Scientist: The target is a DUF5678 domain-containing protein from the Microgenomates group, possibly just one domain of it. Our binder is an antibody Fv.

Target: MLIRVITMKDNTDKLIDKLLSGKAAKKYQGKQVVIIAGKAHILPDNDKASVELVNKLEKKYPKQIPHLLFVPRPETYIL

Starting design: VH: EVQLVESGGGLVQPGGSLRLSCAASGFTVRGFAIHWVRQAPGKGLEWVAATFQLFSLTTYADSVKGRFTISADTSKNTAYLQMNSLRAEDTAVYYCARSSGGAYNYMGYWGQGTLVTVSS VL: DIQMTQSPSSLSASVGDRVTITCRASQSISYLLAWYQQKPGKAPKLLIYSASYLASGVPSRFSGSRSGTDFTLTISSLQPEDFATYYCQQNYSGYTFGQGTKVEIK

Computed backbone of the complex, before any changes:
């Protein structure tokens, strides 16, 4: 019997695609986001708080790779 | 306002070493992704390395892994590219670039470039 | 290792023409693609980020789109100042540039 294991990479790719497709939920729009273990977390507008959050997530998921990305606002499409 | 100025390029023999500097002004280097991108004469752009000091993230192109080291000195607001074991194919104009806004994926600000020539 | 295949290598067009440049990724990269413009003797300039969003100060005649792993830069009405080489770049895994497209004005 072959068992397929869905990897966290597959969930991460789907989440990135959803966030960047122009269909991201409003709370993410214009935000810096870290994706780890298939979940998106909004980084605060404060550098110290952002580092604290990323450090907590890396400790919680020590074998997962975090992905940092910016989610555009739809209005930034025009200059 | 935001400026990046590369320096340290020059002529070096194969197997030699060179350190490039990227002096930044108008922003704090620690808070942004800093990239090195090179362009051989008459050729296209090739990404070399990036560092995001705030999150302790550093990444290299496969072509330079083990030979090049990207770093930054926050007190001097300067990023560096240490290049060892240089080869003729490393001959290029080297640009440093800063990420756009707070997003580390896109290079919105670029320096003027510094030429590295690796030749006997 | 993600490869970006850019086409054409060069093109020649008249002022006012619609110009289309394409880039194909060797695997899915989501929307994580940028377009850069480079004029001779100058550093590159960011035009498009996240496949379709204009960078600050970029004229609205520039646009970008995605269809699967195929990405398109369009200049709706070519201007004399658009003479340059254009590069796509993926930033899904590493930062791989395409080979470039040189746009020449007739």

Where is the site?

Colleague: It spans helices, strands and loops, including one helix bearing Asp13, Ile16, Asp17 and Leu20, another bearing Asp47 and Val51, and a strand bearing Leu68 and Phe70. Numbering is sequential along each chain; antibody residues are marked VH or VL, and unmarked ones are the target's. All structures and binding effects here are computed predictions, not measurements.

Scientist: Would VH Tyr104Thr with VL Tyr31His tighten or loosen the starting design's grip?

Colleague: Loosen it, the prediction says. VH Tyr104 in CDR-H3 lies against Leu68, and VL Tyr31 in CDR-L1 against Asp17, Leu20 and Ser21. The mutant has no reliable pose. Both replacements offer less nonpolar surface, but neither can be blamed separately. The starting design stays.

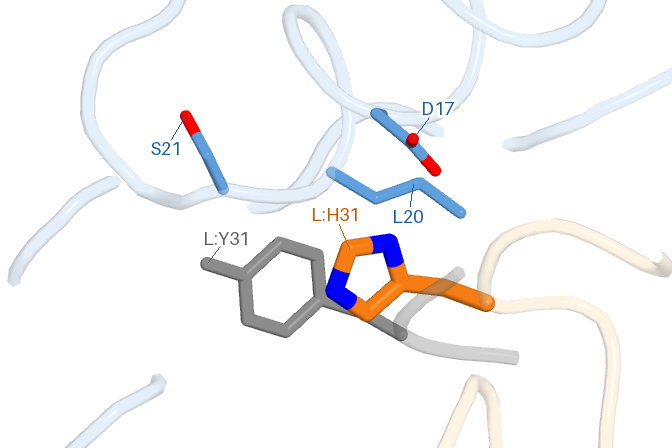
VL Tyr31His near Asp17, Leu20 and Ser21, with the old side chain gray, the new one orange and target residues blue. In every panel, a dashed line is a polar contact in that particular model; a bond that most other predictions lack is treated as absent in the text.

Scientist: Does VL Tyr31Leu alone weaken or strengthen binding?

Colleague: It strengthens predicted binding and becomes the best design so far. Leucine covers the same Asp17, Leu20 and Ser21, while VL Ser28 and VL Ser30 gain hydrogen bonds to that helix. VH Ala103 leaves Phe70 and VL Leu32 leaves Leu20. A smaller hydrophobic side chain may let the loop settle more snugly.

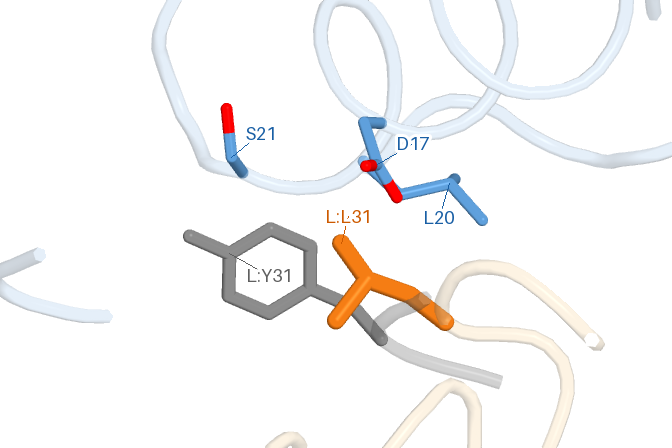
VL Tyr31Leu beside Asp17, Leu20 and Ser21.

Scientist: Is binding enhanced by VL Tyr53Met?

Colleague: No, it's predicted to be diminished, so tyrosine stays. This CDR-L2 residue hydrogen-bonds to the Leu20 backbone and rests on Pro72 and Tyr77. Methionine retains only Tyr77. Its side chain cannot donate a hydrogen bond, which probably contributes.

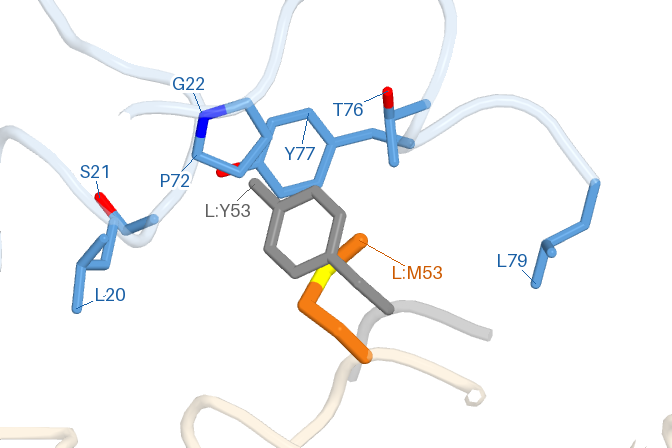
VL Tyr53Met with Leu20, Pro72 and Tyr77.

Scientist: Is the VL Tyr92Gln mutant predicted to be the better binder?

Colleague: No, far worse, and it's dropped. In CDR-L3, the tyrosine hydrogen-bonds to Lys9 and Asp13 and presses against Asp13 and His67. With glutamine, no dependable pose emerges. It can form hydrogen bonds too, so the trouble may be geometry, though no contacts are available to show it.

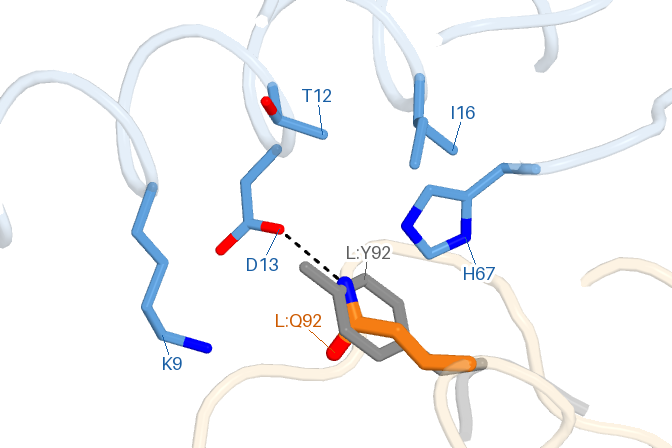
VL Tyr92Gln near Lys9, Asp13 and His67.

Scientist: Would VL Leu32Ile tighten or loosen the grip?

Colleague: It's expected to loosen it, so leucine remains. Isoleucine keeps this CDR-L1 position's contact with Ile16 and adds Leu69, which VH Tyr104 also reaches. However, VL Ser30 loses its hydrogen bond to the Asp13 backbone. Branching nearer the main chain might disturb the loop, despite the extra packing.

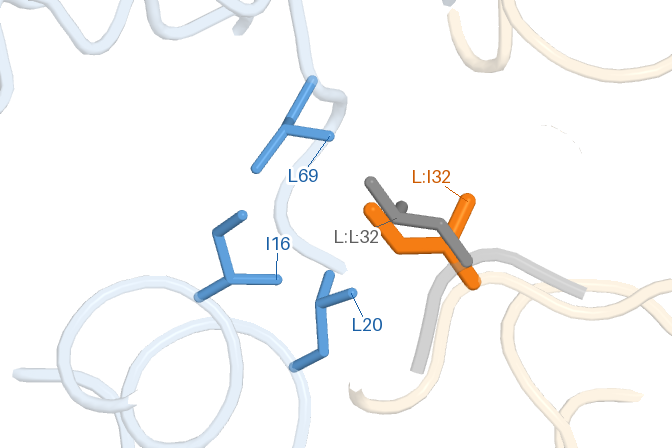
VL Leu32Ile among Ile16, Leu20 and Leu69.

Scientist: Does VH Phe55Asn with VL Ser30Ile weaken or strengthen binding?

Colleague: It greatly weakens predicted binding, and neither change is kept. VH Phe55 in CDR-H2 sits against Ser50, Val51, Val54 and Leu68, a mostly greasy patch. VL Ser30 in CDR-L1 hydrogen-bonds to Asp13 and Asp17 and touches Ile16. The mutant's placement is uncertain. A polar amide seems ill suited to that patch, but isoleucine could also crowd the helix.

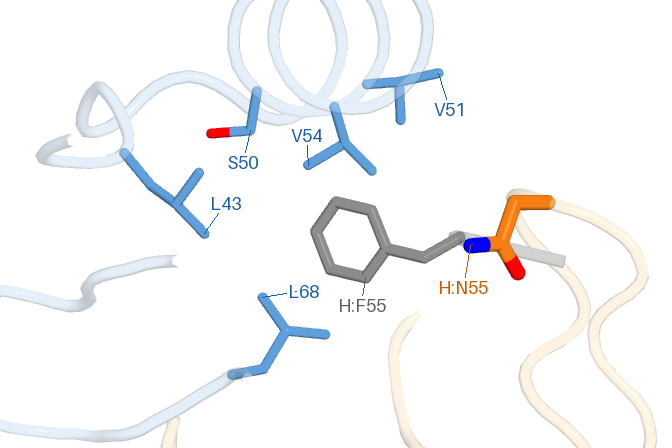
VH Phe55Asn laid onto the earlier design's pose, near Ser50, Val51, Val54 and Leu68.

Scientist: Is binding enhanced by VH Gly101Asp with VL Ser30Ala?

Colleague: Yes, enhanced in the model, making this the best design so far. VH position 101 in CDR-H3 has no lasting contact before or after. VL Ala30 gives up the serine's hydrogen bonds and nestles against Asp13 and Ile16. VL Leu31 gains a backbone hydrogen bond to Asp17, while VH Ala103 regains Phe70 and VL Leu32 regains Leu20. Closer packing may repay the lost bonds, though the credit can't be divided between the changes.

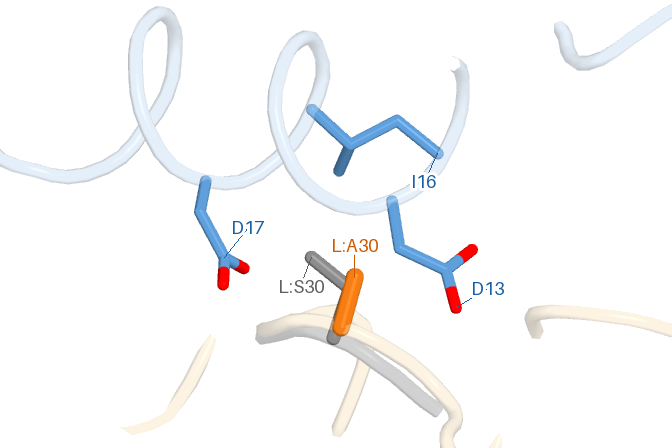
VL Ser30Ala beside Asp13, Ile16 and Asp17.

Scientist: Is VH Gly102Lys predicted to give the better binder?

Colleague: Yes, predicted better, and it's carried forward. This CDR-H3 glycine only grazes Gln32 and Phe70. Lysine bonds to Gln32 through its backbone and lies on Phe70, although VH Ala103 loses Phe70, VH Asn105 loses Leu69 and VL Leu32 loses Leu20. No salt bridge appears, so the benefit plausibly comes from lysine's long hydrocarbon stem.

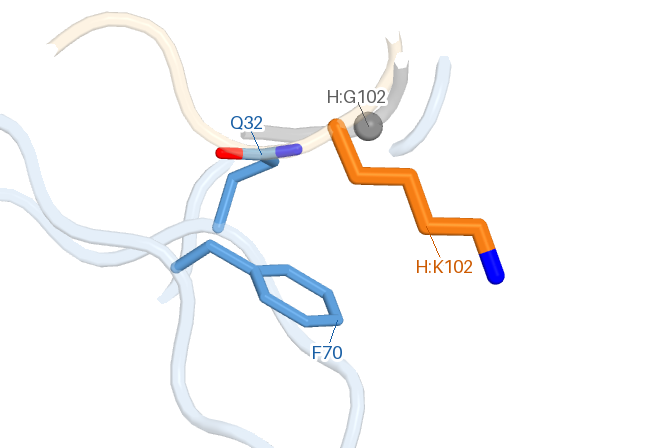
VH Gly102Lys with Gln32 and Phe70.

Scientist: Would VH Phe55Val tighten or loosen the grip?

Colleague: Loosen it sharply, by prediction, so phenylalanine stays. Valine holds Val54 but misses Ser50, Val51 and Leu68, and VH Lys102 comes off Phe70. Small packing gains elsewhere don't compensate. Being hydrophobic is apparently insufficient here without the size to span the patch.

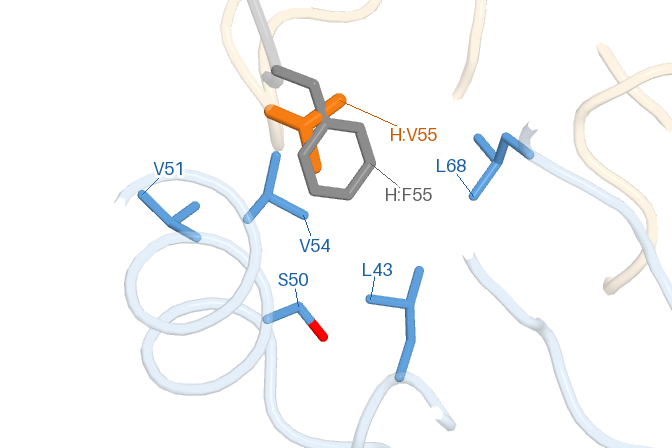
VH Phe55Val facing Ser50, Val51, Val54 and Leu68.

Scientist: Does VH Gly31Lys with VH Leu57Met weaken or strengthen binding?

Colleague: It strengthens computed binding, and both join the best design so far. In CDR-H1, lysine forms a salt bridge with Asp47, where glycine had no consistent contact. In CDR-H2, leucine only skims Glu58, Pro66 and Leu68, whereas flexible methionine settles on Leu68. Either the charge pairing or the packing could explain the gain, or both.

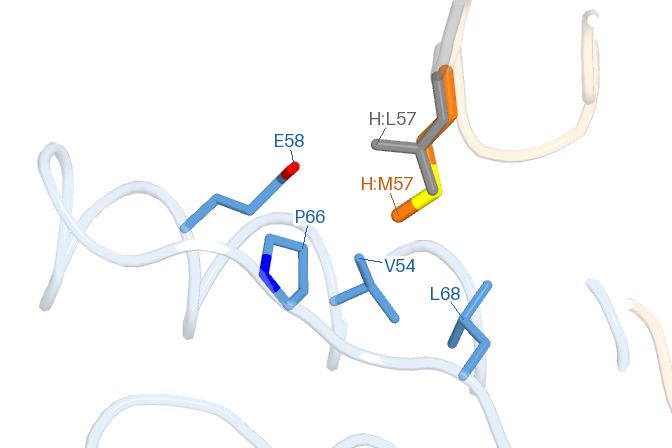
VH Leu57Met near Val54, Glu58, Pro66 and Leu68.

Scientist: Is binding enhanced by VH Phe55Ser?

Colleague: No, it's predicted to be greatly diminished, and we keep phenylalanine. Serine trades all the ring's packing for a hydrogen bond to Glu58. VH Leu54 loses Asp47, VH Met57 loses Leu68, and VH Tyr104 loses its hydrogen bond to Gln32. New hydrogen bonds appear elsewhere, but seemingly can't make up for uncovering the greasy patch.

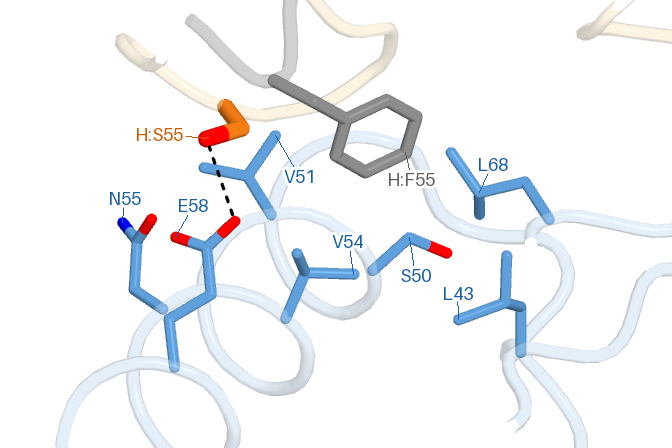
VH Phe55Ser with Val51, Val54, Glu58 and Leu68.

Scientist: Is VL Ser50Leu predicted to give the better binder?

Colleague: No, predicted worse, so serine stays. In CDR-L2 it hardly reaches Leu20. Leucine meets both Leu20 and Pro72, and VL Tyr92 gains a backbone hydrogen bond to His67, but VL Tyr53 stops packing against Leu20. The added bulk may displace a useful neighbor, though the contacts don't settle it.

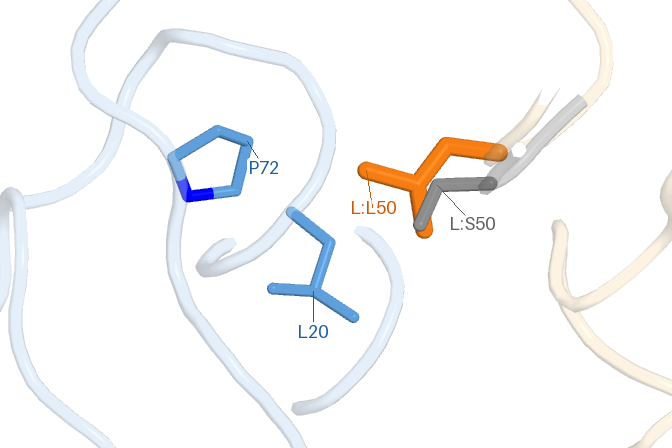
VL Ser50Leu beside Leu20 and Pro72.

Scientist: Would VL Tyr53Arg tighten or loosen the grip?

Colleague: Neither, likely; the prediction is about level, and tyrosine stays. Arginine loses packing on Leu20 and Tyr77, but keeps Pro72 and the hydrogen bond to the Leu20 backbone, adding another to the Arg73 backbone. Since methionine lost both of those retained contacts, a long hydrogen-bond donor may matter more than a ring.

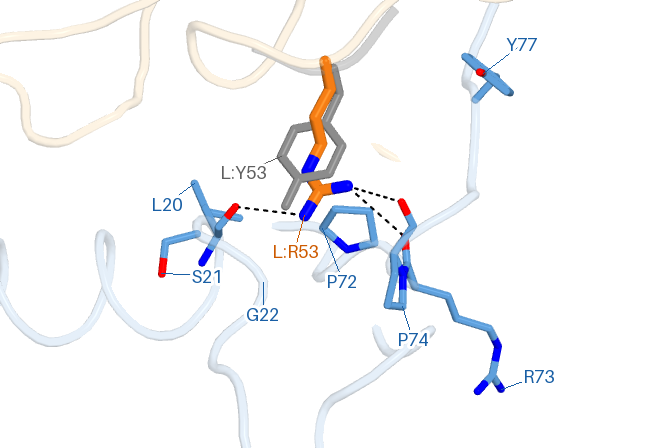
VL Tyr53Arg with Leu20, Pro72, Arg73 and Tyr77.

Scientist: Does VH Lys102Arg with VL Tyr92Asn weaken or strengthen binding?

Colleague: Neither; predicted binding is steady, and the pair isn't adopted. Arginine preserves the Gln32 bond and Phe70 packing, loses Leu79 and bonds to the Gly30 backbone. Asparagine still hydrogen-bonds to Lys9 and Asp13, replacing the ring's packing with a backbone bond to His67. Those preserved bonds may be why it's tolerated here, unlike glutamine earlier, but one change could be masking the other.

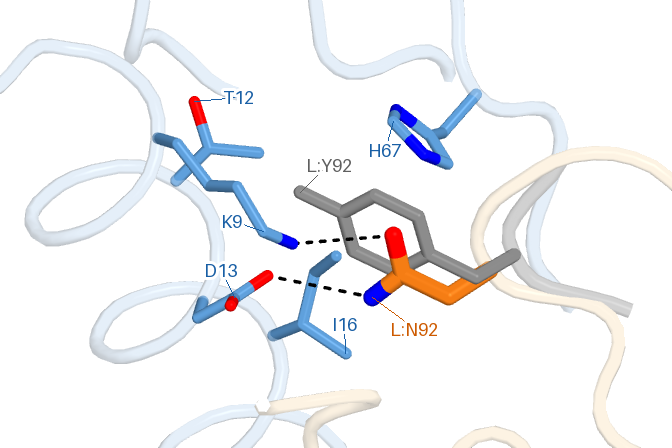
VL Tyr92Asn near Lys9, Asp13 and His67.

Scientist: Is binding enhanced by VH Ala103Ser with VL Leu31Gly?

Colleague: No, diminished in the model, so both are dropped. VH position 103 in CDR-H3 is at the fringe of Phe70 either way. VL Gly31 keeps the backbone bond to Asp17 but has no side chain to cover Asp17, Leu20 and Ser21. VH Tyr104 also loses its Gln32 bond. The missing leucine is the likelier cause, though it isn't isolated.

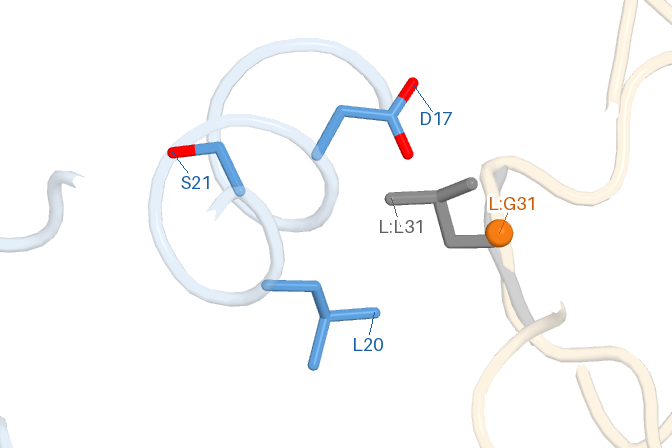
VL Leu31Gly opposite Asp17, Leu20 and Ser21.

Scientist: Is VH Phe55Pro with VL Ser28Pro predicted to give the better binder?

Colleague: No, much worse, with no trustworthy pose, and neither is retained. The ring leaves its hydrophobic patch, and CDR-L1 loses the serine that bonds to Asp13 and, through its backbone, Lys9. Proline also restricts loop shape and lacks a backbone donor, so either change could be damaging.

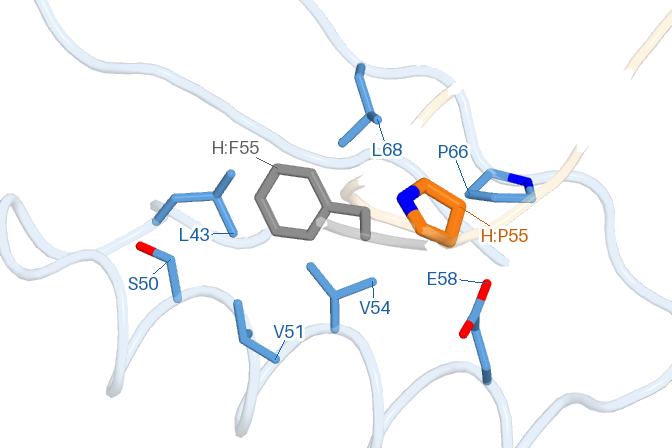
VH Phe55Pro near Ser50, Val51, Val54 and Leu68.

Scientist: Would VH Tyr104Asp tighten or loosen the grip?

Colleague: It's predicted to loosen it, so tyrosine remains. The tyrosine hydrogen-bonds to Gln32 and leans on Gln32 and Leu68; aspartate merely brushes Leu68 and Phe70. The loop's contacts shift, with VH Asp101 bonding to Gln32 and VH Lys102 abandoning Gln32 and Phe70 for a salt bridge with Asp47. A short, charged side chain is probably a poor match for this largely nonpolar surface.

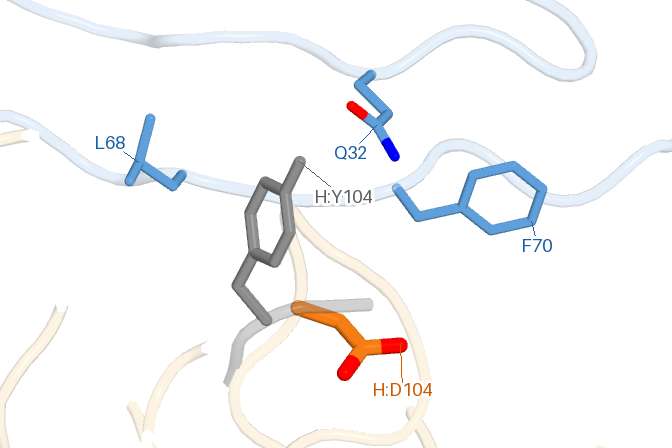
VH Tyr104Asp with Gln32, Leu68 and Phe70.

Scientist: Does VL Gln27Tyr weaken or strengthen binding?

Colleague: Neither; computed binding holds about steady, and glutamine stays. This CDR-L1 residue scarcely meets Lys9. Tyrosine rests against it, and VL Ser50 picks up Leu20, but covering a flexible lysine at the interface's edge may be worth little.

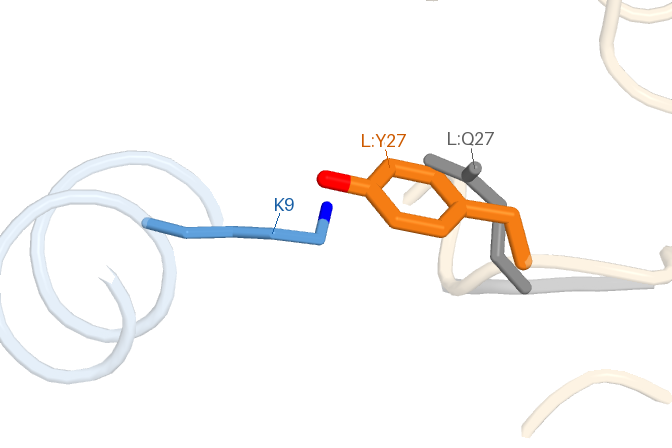
VL Gln27Tyr beside Lys9.

Scientist: Which design comes out best overall?

Colleague: The one combining VH Gly31Lys, VH Leu57Met, VH Gly101Asp, VH Gly102Lys, VL Ser30Ala and VL Tyr31Leu. It is predicted to bind far better than the start, with a confidently modelled interface.

Final design: VH: EVQLVESGGGLVQPGGSLRLSCAASGFTVRKFAIHWVRQAPGKGLEWVAATFQLFSMTTYADSVKGRFTISADTSKNTAYLQMNSLRAEDTAVYYCARSSDKAYNYMGYWGQGTLVTVSS VL: DIQMTQSPSSLSASVGDRVTITCRASQSIALLLAWYQQKPGKAPKLLIYSASYLASGVPSRFSGSRSGTDFTLTISSLQPEDFATYYCQQNYSGYTFGQGTKVEIK

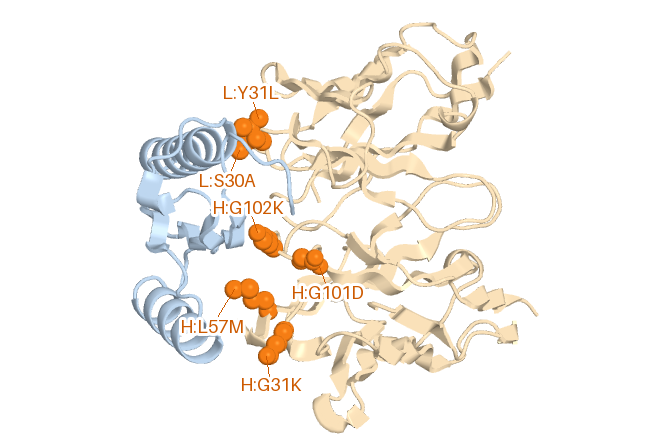
The whole final complex, with the target pale blue, the binder pale orange and side chains differing from the start as orange spheres.

Scientist: So what does this target want from a binder?

Colleague: The predictions favor a large hydrophobic ring at VH 55, spanning Val51, Val54 and Leu68, and tyrosine at VH 104, covering Leu68 while bonding to Gln32. They favor a long side chain at VH 102 against Phe70. Lysine at VH 31 opposite Asp47 and methionine at VH 57 on Leu68 are supported as a pair.

Along the helix from Lys9 to Ser21, they favor leucines at VL 31 and VL 32, with a small residue at VL 30, although alanine's gain there is shared with VH Asp101. VL 53 appears to need a donor that reaches the Leu20 backbone, and VL 92 a side chain positioned to bond with Lys9 and Asp13, with tyrosine the safest choice.

They argue against shrinking VH 55 or making it polar, aspartate at VH 104, methionine at VL 53, glutamine at VL 92, isoleucine at VL 32 and added bulk at VL 50. A new contact is a poor guide on its own, because it can cost a neighbor a more useful one.